Tuning a minibinder against a Corynebacterium protein

The target is a glycine transporter domain-containing protein from Corynebacterium. The site is largely helical, taking in the start of the chain and parts of several later helices.

The target sequence, which may be one domain of the protein: MATVDPTILALYQTLDLIGVVLNGAIGGSIARQRNFDIIGFAFLALFSALGGGMLRDTLMQRGTPAAIAEPMYMGMAILGGLLAMVIHLKGRAWELFRVHGDAIILGVWAVTGTTKALTYGMPWASAMFMGMLTAVGGGMIRDIATGSIPSIFGGNTLYATPAIFSSAIMVGFHAAGHDAVGMIAATTLGAGFAILAYWRGWVLPTVIEQEQARRRRKAGKGKQP

The starting design, a 63-residue minibinder with three helices: PEPPPGMTPDEKALWYFQFGTPREFVDYLARLLARSDDSPGRRLARDLVRFEAALYDFFDALR

Computed backbone of the complex, before any changes:
């Protein structure tokens, strides 16, 4: 069995907890913007921070999700939400911190989700899905809970695509027997992709936009003379 | 929560990361890295893991 330097594993554990706090704060910030009561604050913080991991653990049937079994995860998510309730997280500095931090955590959670699924014996396609779900699932649940169409379904900067990209890189490195390098590379490249997509304003065209573009190209070709 | 017999300490760390609870993993890493002073990165990892273990103890005491 290949080994991974315990220092790298410790880093991923620390980043996981930082991600829980950050996403709790994102959820709390949205609850503040929507003028939710304390119950709405708690729900958005908890689901934003822990929803992806809960979905992953439930679908993999590995017993009680860690988010429910361990008070620390709920505590850290609530801490993030409380920060957003007490401190008005707004402005350019918060936006830049949130985007770059969230991109790093997207890579971390995509890698962690993919790696756990591969080790559990899931096929590579299912492992990529678990990585993507872990990375974006909390945000998806948060968006649905606030009556929004989840941003991963379109019309916003790319988010699920970098997560899938990160998961695919991890699958490749795992298949090659280089898990340690794979974890770092997949996280870095996935986070970099998400950050670049943010700064370049990349979005995926919808199916209808793609079909309209195809029709315009055909109409342009057929309108000679 | 029982790694297969015959694993090296580093193999057990990966096993706990993949199959253990987060609490079990942090507790194992805290023991594994307790005397790791080989590099600044190892010292930082040790200190972060010790802090995380203390956080687990705090939240468990609130239970």
């Amino acid at each position: 069995m290949a080994t991974v330097d315990p220092t790298i594993l410790a880093l991923y554990q620390t980043l996981d907890l930082i991600g829980v706090v950050l996403n709790g704060a994102i959820g709390g910030s949205i609850a503040r913007q929507r003028n939710f009561d304390i119950i709405g604050f708690a729900f958005l913080a908890l689901f934003s921070a822990l929803g992806g991991g809960m979905l992953r653990d439930t679908l993999m049937q590995r017993g009680t999700p860690a988010a429910i079994a361990e008070p620390m995860y709920m505590g850290m998510a609530i801490l993030g939400g409380l920060l957003a309730m007490v401190i008005h997280l707004k402005g350019r500095a918060w936006e830049l911190f949130r985007v770059h931090g969230d991109a790093i955590i997207l890579g971390v959670w995509a890698v962690t989700g993919t790696t756990k699924a591969l080790t559990y014996g899931m096929p590579w396609a299912s492992a990529m899905f678990m990585g993507m779900l872990t990375a974006v699932g909390g945000g998806m649940i948060r968006d649905i809970a606030t009556g929004s169409i989840p941003s991963i379904f379109g019309g916003n900067t790319l988010y699920a695509t970098p997560a899938i990209f990160s998961s695919a890189i991890m699958v490749g490195f795992h298949a090659a027997g280089h898990d340690a390098v794979g974890m770092i590379a997949a996280t870095t490249l996935g986070a970099g992709f998400a950050i670049l997509a943010y700064w370049r304003g990349w979005v995926l065209p919808t199916v209808i936009e793609q079909e309209q573009a195809r029709r315009r190209r055909k109409a342009g070709k057929g309108k000679q003379p | 929560p029982e790694p297969p017999p015959g694993m090296t300490p580093d193999e057990k760390a990966l096993w706990y990361f993949q199959f253990g609870t987060p609490r079990e993993f942090v507790d194992y890493l805290a023991r594994l890295l307790a005397r790791s002073d080989d590099s600044p990165g190892r010292r930082l990892a040790r200190d972060l893991v010790r802090f995380e273990a203390a956080l687990y103890d705090f939240f468990d005491a609130l239970r």

Every structure here is modelled, and every gain, loss or tie is a computational estimate, not a measurement. All mutations are in the binder, and each mutant is built on and compared with the current lead, the best design so far.

What does S36R do to a loop serine that has no steady contact with the target? The mutant is predicted to bind better and becomes the current lead. The arginine only grazes target P6, so its contacts hardly explain the gain.

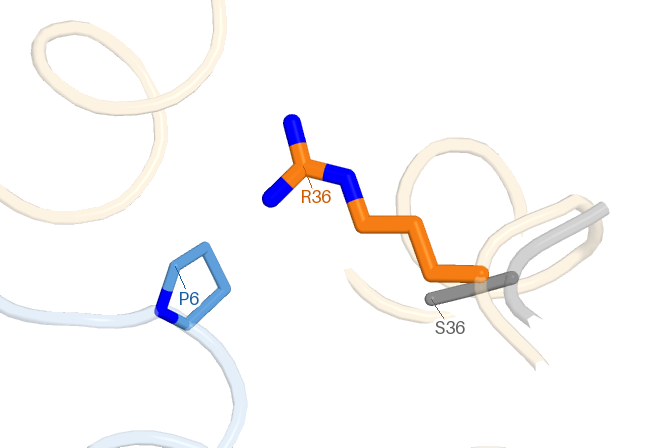
S36R near target P6, with the old side chain gray, the new one orange and the target blue. Here and below, any dashes link polar atoms that lie close in one sampled model; the description keeps to bonds found in a majority of the models.

How does L55Y fare in the third helix, where leucine rests against target M72 and M76? It is predicted to be very harmful. Tyrosine reaches both methionines, but binder Y56 loses its packing against target E70. The larger, more polar ring may fit this greasy patch poorly.

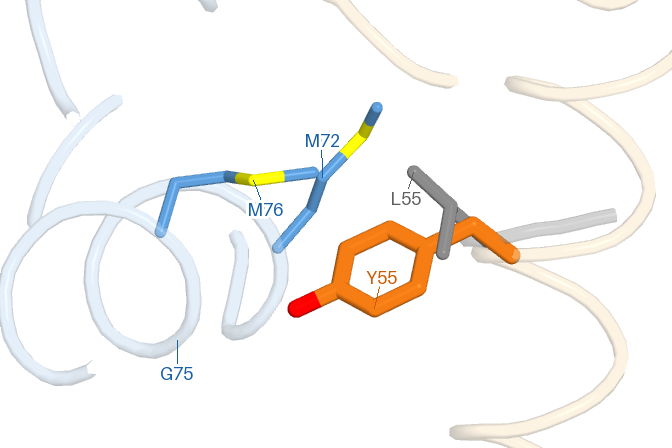
L55Y beside target M72, G75 and M76.

What about F25Y+E52Y, given that F25 lies against target L9 and Q13, while E52 hydrogen-bonds to target T14 and touches L17? This mutant is expected to be a much weaker binder. Both tyrosines keep those partners, and Y25 adds a hydrogen bond to the backbone of target L9, but binder L14 and L55 each lose a contact. Extra bulk may disturb the fit, though neither mutation can be blamed alone.

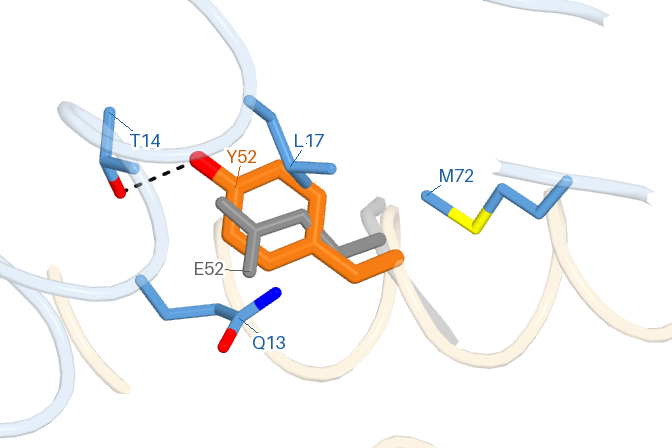
E52Y with target Q13, T14, L17 and M72.

In the first helix, A13 only brushes target P6 and P6's neighbor on the helix, L9, so what comes of A13L? The mutant is predicted to bind worse. Leucine settles against both, but binder D10, E11 and L14 lose contacts near the target's N-terminus, suggesting that it displaces its neighbors.

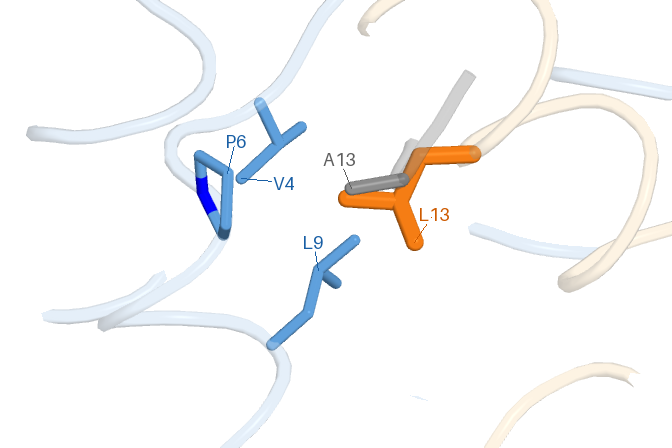
A13L near target V4, P6 and L9.

Does D10E matter, lengthening an acid that sits against target T3 and P6? The mutation is predicted to be harmful. Glutamate keeps both contacts, while binder L14 loses target T3 and V4. Added length here perhaps unsettles the nearby packing.

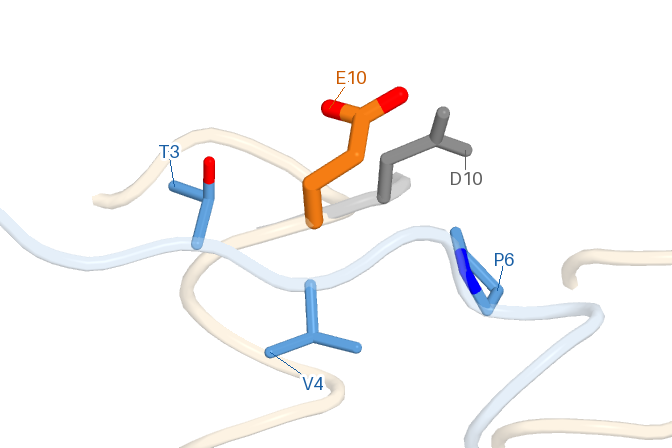
D10E beside target T3, V4 and P6.

What follows from R42N, where the current lead's arginine just skims target D5 and T7? It is predicted to be harmless but no improvement, so R42 stays. Asparagine still skims T7, and binder R36 forms a salt bridge with target D5, possibly compensating.

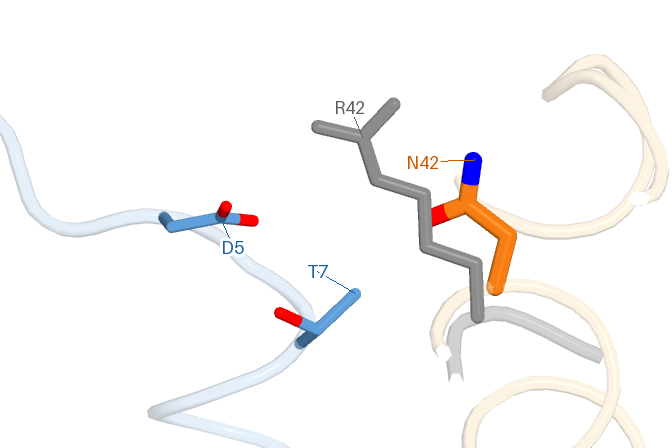
R42N near target D5 and T7.

What happens with F59K, which replaces a ring lying on target P71, M72 and G75? The mutant is predicted to bind far more weakly. It cannot be placed on the target with confidence, so its contacts are unknown. A charged group is probably a poor substitute on this nonpolar surface.

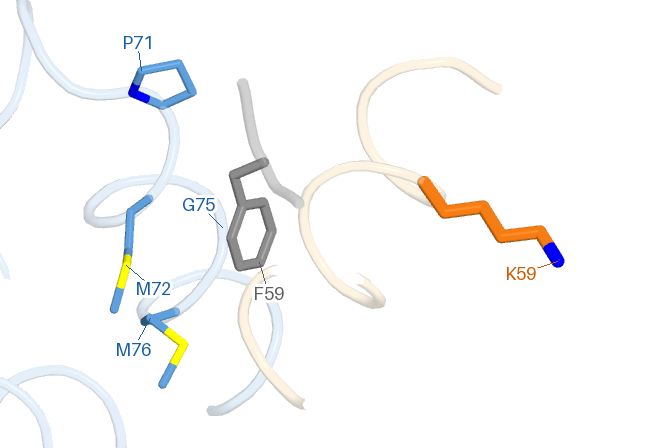
F59K laid onto the earlier design's pose, with target P71, M72, G75 and M76.

And E52R, reversing the charge of the glutamate that meets target T14 and L17? A much weaker binder is expected. Arginine leaves those partners to hydrogen-bond with target Y73 and the backbone of Q13, while binder F17, V26 and V49 each lose a contact. The long, positive side chain seems ill suited to the space glutamate occupies.

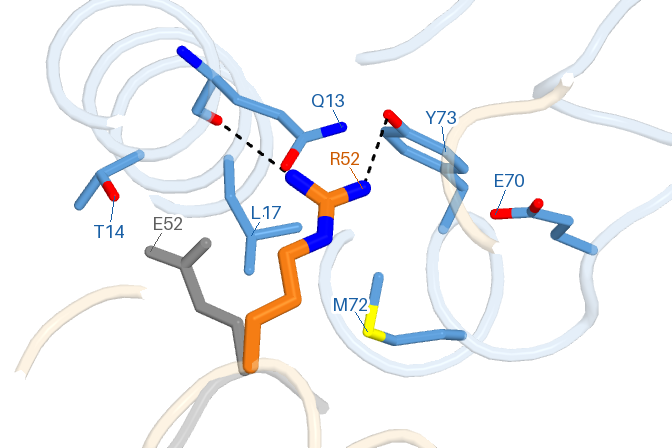
E52R among target Q13, T14, L17, E70, M72 and Y73.

How about F25H, at the second-helix phenylalanine that rests on target L9 and Q13? This mutant is predicted to bind more tightly, and H25 joins R36 in the current lead. Histidine touches those residues only lightly, while binder F17 gains target T115 and a backbone hydrogen bond to K116, and binder L29 reaches target L9. The smaller ring may let its neighbors settle better, although a few other contacts are lost.

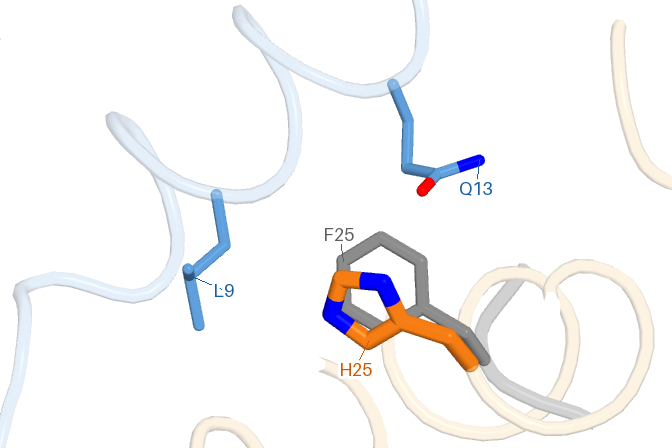
F25H beside target L9 and Q13.

What does Q18A+Y56F do, when Q18 hydrogen-bonds to target T119 and, through backbone, Y120, and Y56 lies against target E70 and M72? The pair is predicted to be helpful, and both mutations are carried forward. Alanine still touches T119 but gives up the hydrogen bonds, while phenylalanine keeps its partners and adds target Y73. Binder W15 also reaches target M1. Nonpolar packing may be enough at these positions, but the credit cannot be divided.

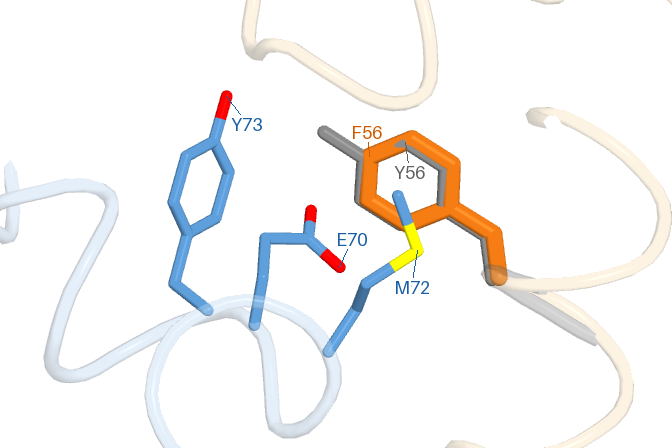
Y56F with target E70, M72 and Y73.

What is the effect of L14H+V26L, with L14 nestled against target A2, T3 and V4, and V26 against target Q13? Together they are predicted to be harmful. Histidine trades that packing for hydrogen bonds to target T119 and the backbone of A2, and L26 scarcely reaches Q13. Lost packing is a plausible cause, at either position or both.

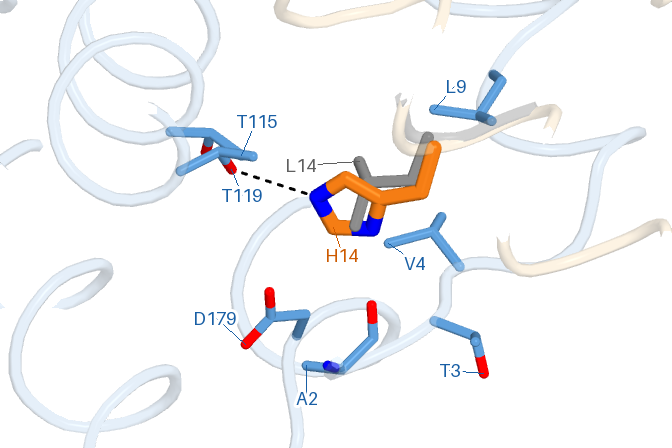
L14H among target residues including A2, T3, V4 and T119.

How does P22F play out, replacing a second-helix proline that sits on target A66 and Y73? The mutant is predicted to bind far worse. No reliable model of its complex emerges. The ring may be too large, or proline's rigidity may help shape the start of the helix.

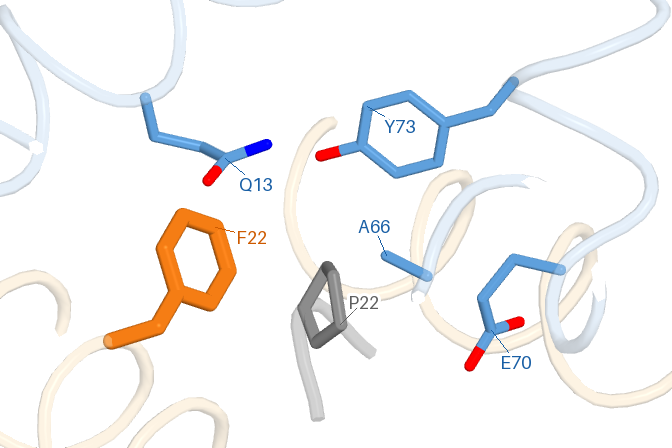
P22F laid onto the earlier design's pose, with target Q13, A66, E70 and Y73.

What if R36E flips the charge of the loop arginine that grazes target P6? The mutant is predicted to bind about as well, and the current lead keeps R36. Glutamate makes no lasting target contact, which suggests that the earlier gain here does not depend on positive charge.

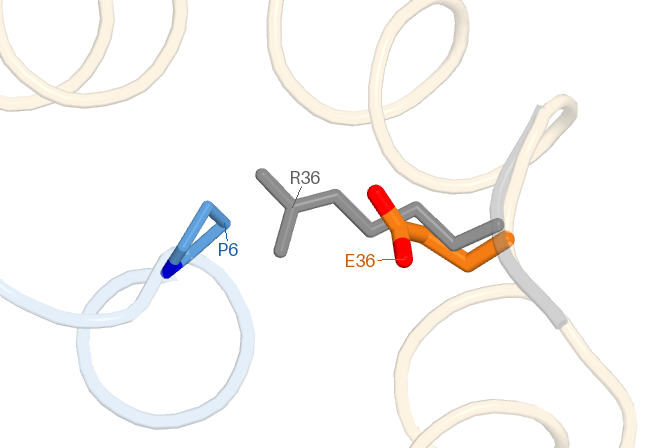
R36E near target P6.

Where does R23H+E52L land, given that R23 brushes target E70, while E52 touches target L17 and hydrogen-bonds to T14? The pair is predicted to be harmless, with no clear gain, and is not kept. H23 makes a backbone hydrogen bond to E70, and leucine lies against target Q13, T14 and L17. Fit may matter more than charge at position 52, though the partner mutation could mask a cost.

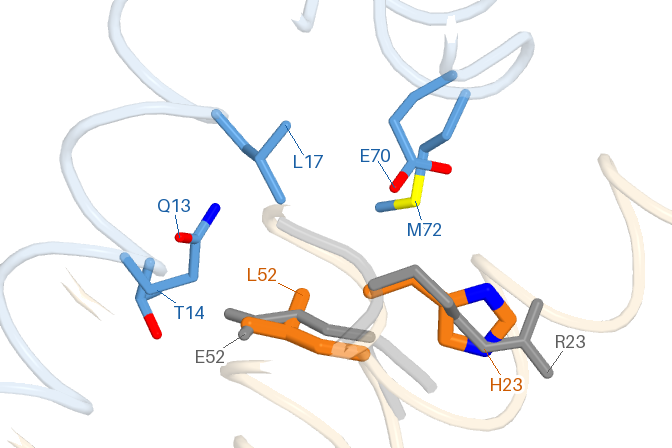
R23H+E52L with target Q13, T14, L17, E70 and M72.

What does F59D do to the ring that now spans target P71, M72, G75 and M76? This mutant is expected to be a weaker binder. Of those partners, aspartate keeps only M72, and it sits near the like charge of target E70. As with lysine, the likely cost is lost nonpolar contact.

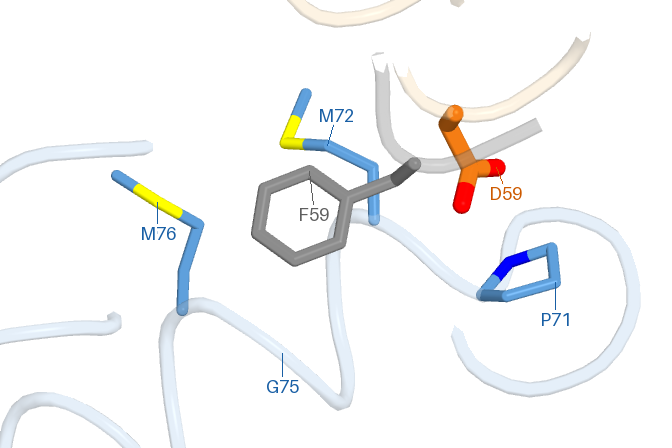
F59D beside target P71, M72, G75 and M76.

The best design of the series is S36R+F25H+Q18A+Y56F. It is predicted to bind far better than the start, and its interface is modelled with confidence.

Its sequence: PEPPPGMTPDEKALWYFAFGTPREHVDYLARLLARRDDSPGRRLARDLVRFEAALFDFFDALR

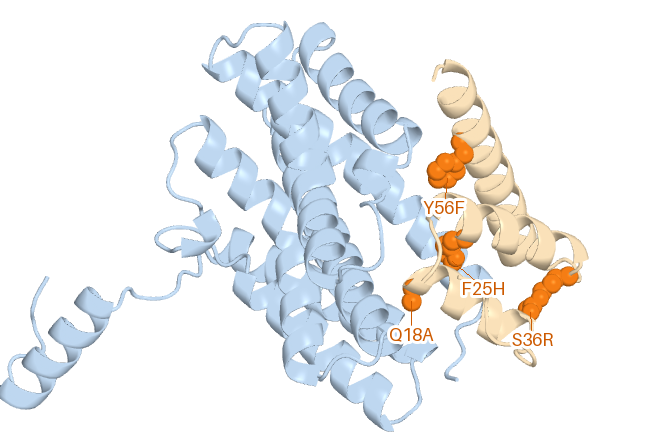
The whole final complex, with the target pale blue, the binder pale orange and the side chains that differ from the start as orange spheres.

The predictions favor a mostly nonpolar interface with closely fitted side chains. In the binder's first helix, D10 and L14 cover the target's N-terminus, F17 reaches target L9, T115 and K116, and position 13 does better small. In the second helix, proline is favored at 22 against target A66 and Y73, and histidine over phenylalanine at 25 beside target L9. In the third, L55, F56 and F59 cover the patch around target M72, with F56 supported only in combination with A18. Position 52 suits a medium-sized side chain against target T14 and L17: glutamate, or leucine when paired with H23.

Charge at binder positions 36 and 42 appears to matter little. The predictions argue against charge at 59, arginine at 52, and extra bulk at 10, 13, 22 or 55. They also warn against chasing hydrogen bonds, since several mutants gain one and are still expected to bind more weakly.